Stepwise edits to a minibinder against a bacterial VRR-NUC domain-containing protein

The target was a bacterial VRR-NUC domain-containing protein.

Target sequence: MSRNRDKGTAWETAIVGYLRTAGATQTERRALAGNLDRGDIAGIPGLVIEAKNEKTITLSAYVTEAEQERVNDGARIGLAWVKRRGKTSPGDAYVVMTGDNLIRLLADAGYIQSEAARG

Starting sequence of the 68-residue minibinder: NRIVEALNRLQVSLARLASRLSDRVERLGRESGDRERASRIVDRIEAINDRLLEAIYRIVQRIERALQ

Co-folded model of the target and the binder:
């Protein structure tokens, strides 16, 4: 396996363990999903997580990909969890999403009430 | 399963430790002026952490399959 794929796989594993410890106990890597592309994080209904561990961080590409996967999967939230060099804990990493995804999260959590988030 | 929970906590703890060690190494590199060496050491810390996480994940998967 290539060195870049090994780094991406380890980052997915780190996110899975972090989420499980935080209470999402059904979280797993989707790395063995047949002919599908990269392994996504599975096991949290309504949430698409893209795990990114690349030398160059490209926010536009990451949120576009996460949003496309969200729509394709019918998920409510799509986001990218982006590895920082030297920050091996997912709790210290970047999480990047569009503002619309943030509004949906805020409405679902009860911080705001939004017509778009209901619908 | 208590063993799976403990392994997940270990994975998280190892990642936090690796991050703290990397922060310390980077700080020493700035203070000594040898940032290239510090960078190589951080790369090694991350590579070691990656291998440990993958090994732990494989053990967790085997335990979970055995319990189905």
């Amino acid at each position: 396996m290539s060195r870049n794929r090994d780094k991406g796989t380890a980052w997915e594993t780190a996110i899975v363990g972090y989420l499980r410890t935080a209470g999402a106990t059904q979280t797993e890597r989707r790395a063995l999903a047949g002919n599908l592309d990269r392994g996504d994080i599975a096991g949290i209904p309504g949430l698409v997580i893209e795990a990114k561990n690349e030398k160059t961080i490209t926010l536009s590409a990451y949120v576009t990909e996460a949003e496309q996967e969200r729509v394709n999967d019918g998920a409510r939230i799509g986001l990218a969890w982006v590895k920082r060099r030297g920050k091996t804990s997912p709790g210290d990493a970047y999480v990047v999403m569009t503002g619309d995804n943030l509004i949906r999260l805020l409405a679902d959590a009860g911080y705001i009430q939004s017509e778009a988030a209901r619908g | 399963n208590r063993i799976v929970e403990a392994l997940n906590r270990l994975q998280v703890s190892l990642a936090r430790l690796a991050s703290r060690l990397s922060d310390r190494v980077e700080r020493l590199g700035r203070e000594s002026g040898d940032r290239e060496r510090a960078s190589r050491i951080v790369d090694r810390i991350e590579a070691i952490n990656d291998r440990l996480l993958e090994a732990i994940y494989r053990i967790v998967q085997r335990i979970e399959r055995a319990l189905q």

Nothing was measured in the laboratory; every structure and outcome came from computational prediction.

The first step, Asp43Ser/Tyr57Ile, edited the binder's second helix. Asp43 had formed a salt bridge with target Arg85, while Tyr57 had packed against target Thr13 and Arg29 and hydrogen-bonded to the Arg29 backbone. The variant's complex was predicted to be far weaker than that of the parent sequence, the best design so far, which was retained. No reliable binding arrangement emerged. Losing the charge, the aromatic ring or both may have been responsible.

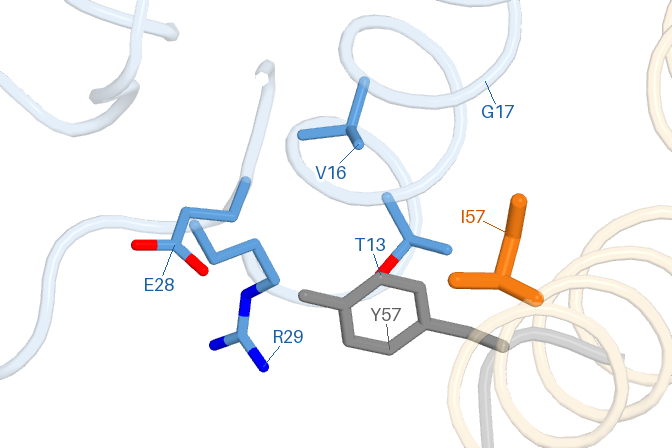
Tyr57Ile near target Thr13 and Arg29, with the old side chain in gray, the new one in orange and target residues in blue. Only one of the repeated predictions is pictured each time, with dashes for its possible hydrogen bonds; the discussion ignores those that don't recur across predictions.

Gln11Asn/Asp50Ser shortened a side chain on each helix. Gln11, on the first, had packed against target Thr13 and hydrogen-bonded to its backbone; Asp50 had rested on target Ala10. The edits probably left the binder holding less tightly, according to the prediction, and were dropped. Asn11 kept the hydrogen bond without the packing, and Ser50 only grazed Ala10, suggesting that both fell short of the target's helix.

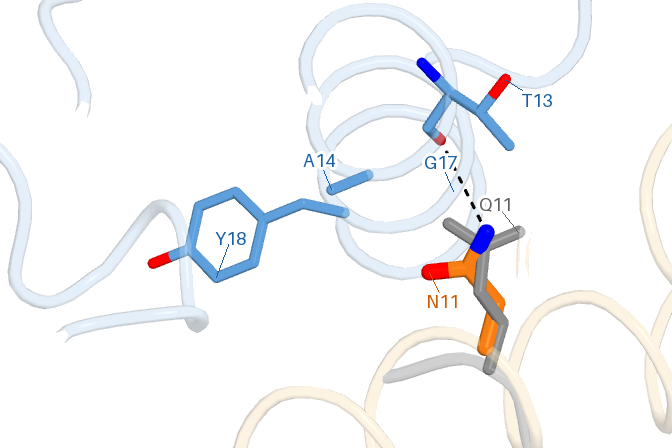
Gln11Asn beside target Thr13 and Ala14.

Val12Ile/Arg16Gln altered the first helix, where Val12 had packed against target Tyr18 and Thr21 and Arg16 had brushed target Tyr18 and Ser89. The variant was expected to lose affinity and was set aside. Ile12 kept valine's partners, Gln16 made no lasting contact, and a hydrogen bond between binder Ser19 and target Thr88 was rearranged. These small differences did not clearly explain the loss.

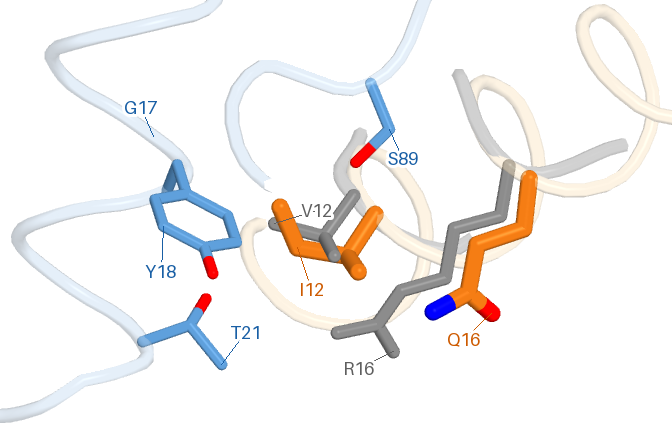
Val12Ile/Arg16Gln with target Tyr18, Thr21 and Ser89.

Ser19Asn/Asp43Tyr changed two residues facing the target loop from Lys83 to Ser89. Ser19, on the first helix, had packed against Lys87 and hydrogen-bonded with Gly86 and Thr88; Asp43 had paired with Arg85. Versus the parent sequence, the variant was predicted to bind worse and was not kept. Asn19 exchanged the Gly86 bond for bonds to target Asp92 and the Thr88 backbone. Tyr43 found no stable partner, and binder Glu26 and Ser39 each lost an interaction with Arg85, so a looser hold on that arginine was a plausible cause.

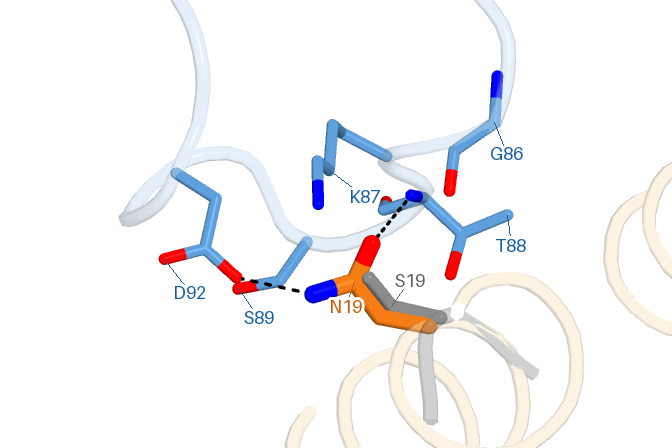
Ser19Asn beside target Gly86, Lys87, Thr88 and Asp92.

Val42Leu/Asp43Trp enlarged neighbors on the second helix. Val42 had lightly touched target Arg85 and Gly86, next to the Asp43 salt bridge. The complex was computed to be much less tight, and the parent sequence stood. The binder could not be placed with confidence; added bulk and the missing negative charge may both have disturbed its fit against the loop.

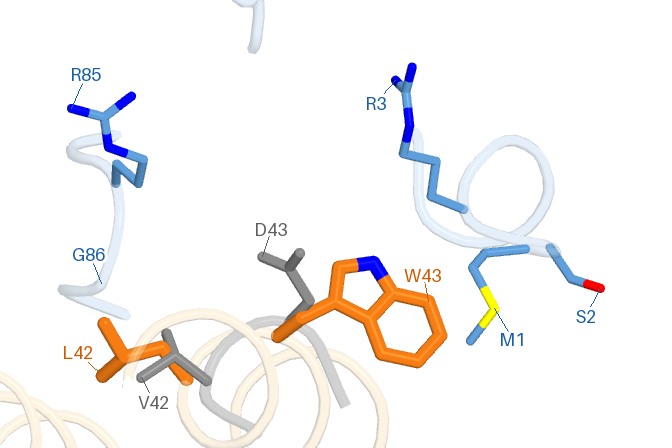
Val42Leu/Asp43Trp near target Arg85 and Gly86.

Tyr57Asn/Glu64Tyr edited the far end of the second helix, where Tyr57 had lain against target Thr13 and Arg29 and Glu64 had formed a salt bridge with target Arg20. The prediction pointed to far looser binding, and the edits were discarded. No dependable structure of the complex resulted. Asparagine offers much less packing surface than tyrosine, and tyrosine lacks glutamate's charge, so two neighboring supports were probably weakened together.

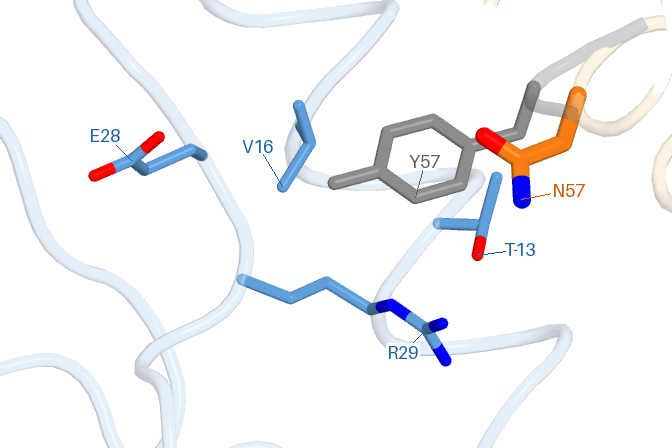
Tyr57Asn near target Thr13 and Arg29.

Val4Leu/Ala15Leu placed leucines on the first helix. Val4 had grazed target Arg20; Ala15 had sat against target Thr88 and Ser89, its backbone hydrogen-bonded to Thr88. The variant was predicted to lose affinity and was not carried forward. Leu4 made no steady contact, and Leu15 traded Ser89 for target Ala14. Binder Leu53, Glu54 and Tyr57 also changed contacts, the last two losing interactions with target Thr13, as though extra bulk at position 15 had shifted the binder.

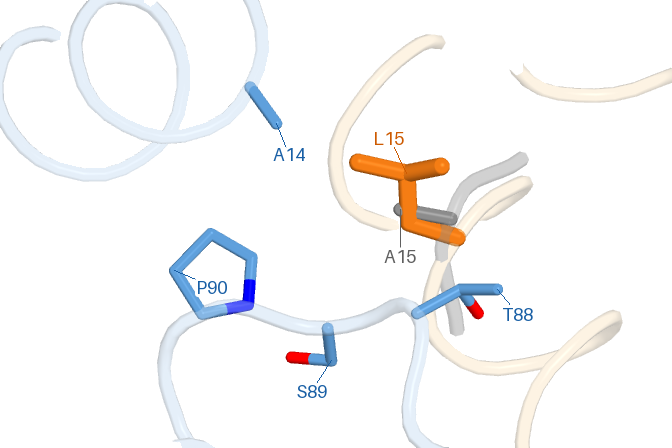
Ala15Leu among target Ala14, Thr88 and Ser89.

Ser39Asp/Tyr57Asp added negative charges to the second helix. Ser39 had hydrogen-bonded to target Arg85 through side chain and backbone, and Tyr57 had contacted target Thr13 and Arg29. Against the parent sequence, modelled binding was worse, and the edits were dropped. Asp39 formed a salt bridge with Arg85, and Asp57 with Arg29. However, binder Glu54 lost contacts with target Ala10 and Thr13 and approached the similarly charged target Asp6. The new ion pairs apparently could not offset the disturbed fit.

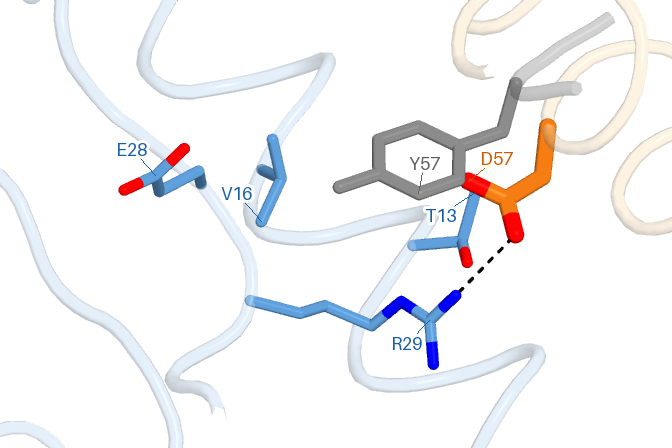
Tyr57Asp beside target Thr13 and Arg29.

Asp43Glu/Glu64Ala changed the second-helix residues that had formed salt bridges with target Arg85 and Arg20, respectively. The resulting complex was predicted to be far weaker, so the parent sequence remained. Neither new residue held a steady contact, and the backbone of binder Ser39 lost its bond to Arg85. Because Glu43 kept the charge but not the bridge, side-chain length probably mattered there too.

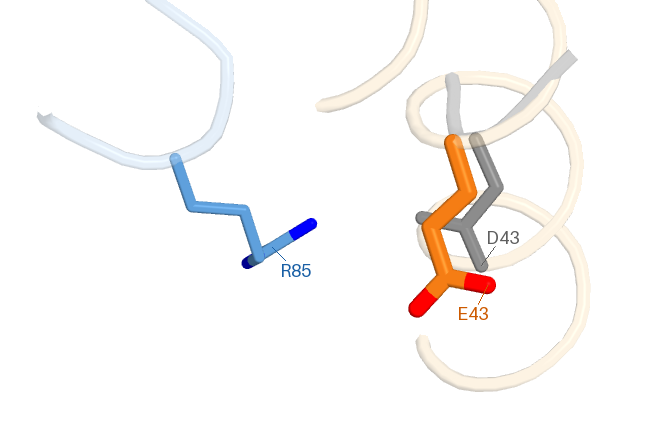
Asp43Glu near target Arg85.

Val12Met/Glu54Asp edited both helices. Val12 had packed against target Tyr18 and Thr21. Glu54 had packed against target Thr9 and Ala10, hydrogen-bonded to Thr13 and the Ala10 backbone, and paired with Arg29. In the prediction, the edits left the binder attached less tightly, and they were not kept. Met12 traded Thr21 for target Gly17, while Asp54 kept no stable contact, suggesting that aspartate was too short to span glutamate's partners.

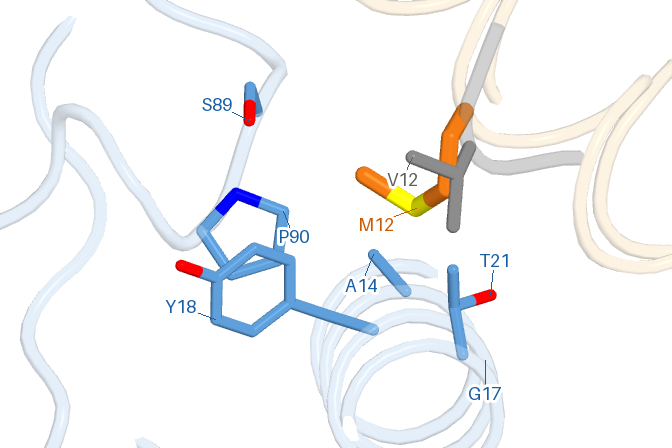
Val12Met among target Gly17, Tyr18 and Thr21.

Gln11Ala/Ala15Phe altered successive turns of the first helix, where Gln11 had engaged target Thr13 and Ala15 had fitted against target Thr88 and Ser89. The variant was expected to lose much affinity and was set aside. Its position on the target was uncertain. Phenylalanine may have crowded the loop, as leucine seemed to, although alanine at position 11 also gave up a hydrogen-bonding group.

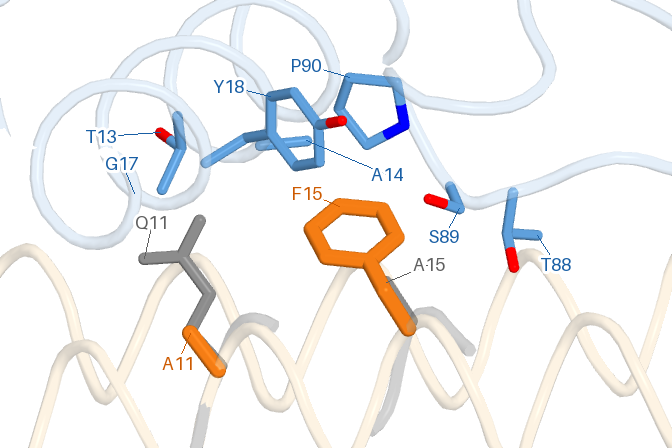
Gln11Ala/Ala15Phe near target Thr13, Thr88 and Ser89.

Gln11Met/Glu46Leu made two polar positions hydrophobic. Gln11 had bonded to the backbone of target Thr13. Glu46, on the second helix, had formed a salt bridge with target Lys83, hydrogen-bonded to the Gly86 backbone and packed against Thr88. Versus the parent sequence, predicted binding was far worse, and the edits were discarded. No convincing complex was obtained, plausibly because neither new side chain could supply those polar interactions.

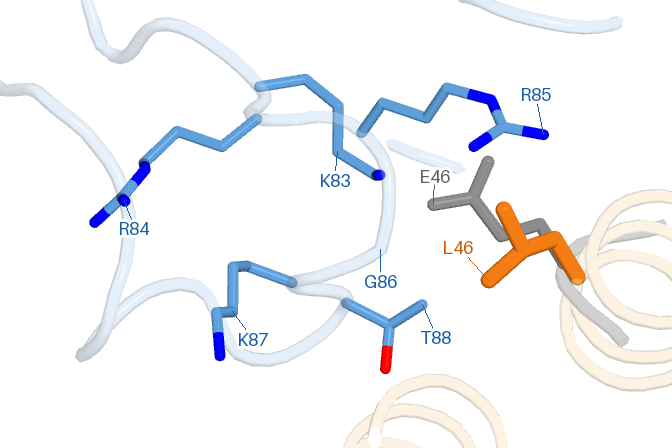
Glu46Leu near target Lys83, Gly86 and Thr88.

Arg16Trp/Ser22Leu introduced hydrophobic residues on the first helix. Arg16 had only skimmed target Tyr18 and Ser89, and Ser22 had rested on target Gly86. The complex was predicted to be tighter, and this variant became the parent sequence. Trp16 just brushed Ser89, while Leu22 packed against Gly86. Binder Ser19 and Arg20 gained a hydrogen bond and a salt bridge, respectively, with target Asp92, and Val12 reached target Gly17. Binder Glu26 lost target Arg85, and Glu46 lost target Thr88. Leucine may have covered the exposed glycine better, or the helix may have settled more favorably; neither edit was tested alone.

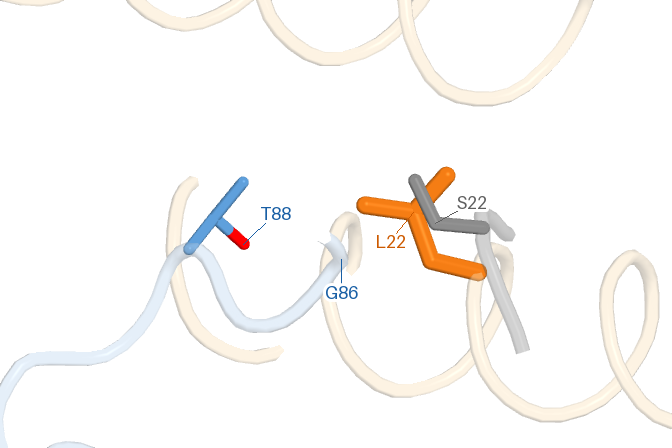
Ser22Leu beside target Gly86 and Thr88.

Tyr57Ser/Glu64Asp, made on the new parent sequence, shortened the second-helix residues that had engaged target Thr13 and Arg29 (Tyr57) and target Arg20 (Glu64). The edits probably loosened binding, the prediction indicated, and were dropped. Ser57 touched only Thr13, and Asp64 had no lasting partner. Binder Gln11 gained a bond to the target Ala14 backbone, but Glu54 lost target Thr9, Ala10 and Arg29. As with aspartate at position 57, this suggested that tyrosine helped keep Glu54 in place.

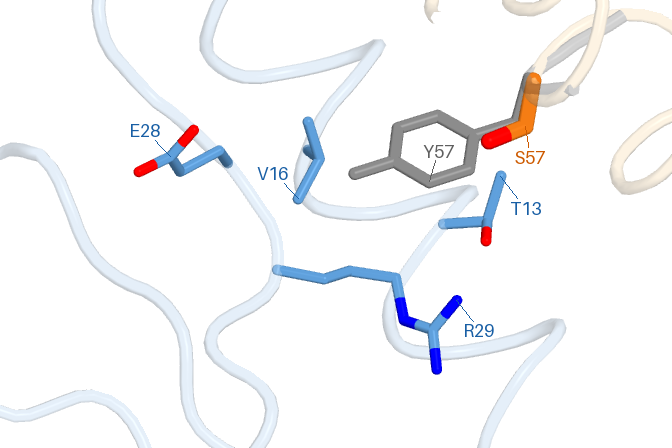
Tyr57Ser beside target Thr13 and Arg29.

Arg9Ser/Ser39Gln changed one residue on each helix. Arg9 had grazed target Thr21, and Ser39 had hydrogen-bonded to target Arg85. The variant was predicted to lose a great deal of affinity and was not kept. Ser9 still grazed Thr21. Gln39 packed against Arg85 and kept a side-chain bond to it, but the backbone bond disappeared, as did the Arg85 contacts of binder Val42 and Asp43. The longer glutamine may have drawn the arginine away from these partners.

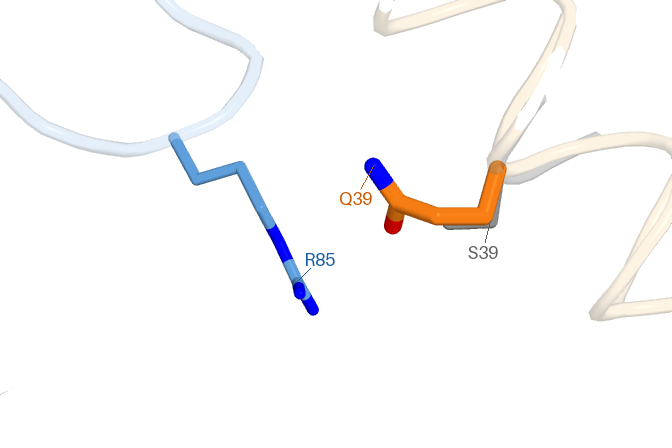
Ser39Gln beside target Arg85.

Asn8Tyr/Val42Tyr placed an aromatic ring on each helix. Asn8 had packed against target Arg20, and Val42 in this parent sequence against target Arg85. By comparison, the variant was computed to bind far worse and was set aside. Tyr8 additionally reached target Val16 and Gly17, and Tyr42 reached Gly86. However, binder Val12 lost target Tyr18, and Tyr57 lost its bond to the target Arg29 backbone. The rings may have propped the helices out of position.

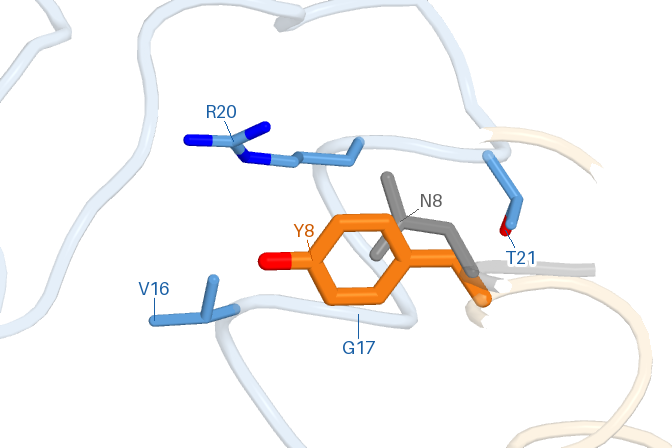
Asn8Tyr among target Val16, Gly17 and Arg20.

Glu46Tyr/Glu54Leu replaced two acids on the second helix. Glu46 had held target Lys83 and the Gly86 backbone, while Glu54 had linked target Thr9, Ala10, Thr13 and Arg29. The complex was expected to be much weaker, and the parent sequence stayed. No trustworthy placement was found, probably because neither replacement could pair with the target's positive charges.

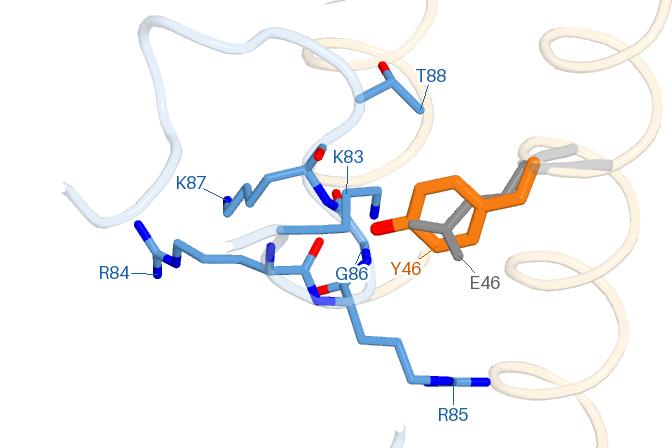
Glu46Tyr near target Lys83 and Gly86, with the variant laid onto the earlier design's pose.

Ser19Asp/Leu53Val edited both helices. Ser19 had hydrogen-bonded with target Thr88 and Asp92, and Leu53 had packed against target Ala14. The edits were predicted to leave the binder holding far more tightly, and both were carried forward. Asp19 packed against target Lys87 and Thr88 and hydrogen-bonded to the Thr88 side chain and the Thr88 and Ser89 backbones, despite lying near the negative Asp92. Val53 touched both Thr13 and Ala14. Binder Gln11 moved from target Thr13 to the Ala14 backbone, Val12 exchanged target Gly17 for Thr21, and Glu54 added packing on Thr13. A carboxylate accepts hydrogen bonds well from a loop's backbone amides, and the smaller valine may have allowed closer seating, but their contributions were not separated.

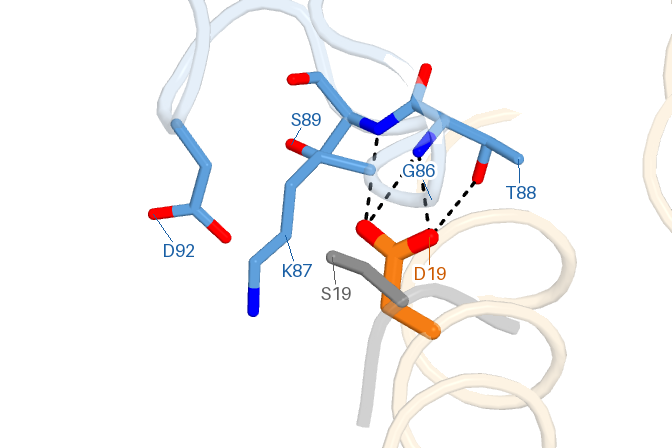
Ser19Asp beside target Lys87, Thr88, Ser89 and Asp92.

The best design overall therefore carried Arg16Trp/Ser19Asp/Ser22Leu/Leu53Val. Its interface was modelled with confidence, and it was predicted to bind far better than the starting design.

Final sequence: NRIVEALNRLQVSLAWLADRLLDRVERLGRESGDRERASRIVDRIEAINDRLVEAIYRIVQRIERALQ

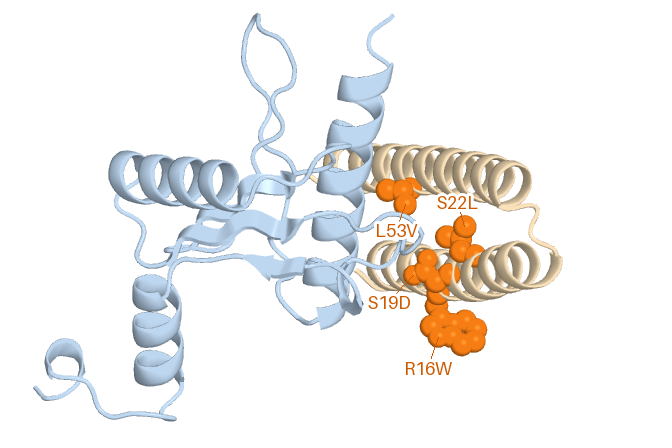
The whole final complex, with the target in pale blue, the binder in pale orange and side chains differing from the start as orange spheres.

The predictions favored a binder that gripped both the target's Lys83 to Ser89 loop and its helical surface from Thr9 to Thr21, although paired edits made each single preference an inference. At the loop, they favored acids of suitable length: binder Asp43 for target Arg85, Glu46 for Lys83, and Asp19 for hydrogen bonds to Thr88 and Ser89. Binder Asp23, never edited, paired with target Lys87. Small residues suited binder positions 15 and 39, valine suited 42, and Leu22 against target Gly86 was favored together with Trp16.

Along the target's helix and nearby Arg29, the predictions favored compact hydrophobic side chains at binder positions 12 and 53, the polar reach of Gln11, the ring of Tyr57, and full-length glutamates at 54 and 64 for target Arg29 and Arg20. They disfavored removing or resizing the salt-bridging acids, replacing Tyr57 with smaller residues, and adding bulk at positions 8, 15 or 42. New contacts generally did not help when established ones around target Arg85 or binder Glu54 were lost.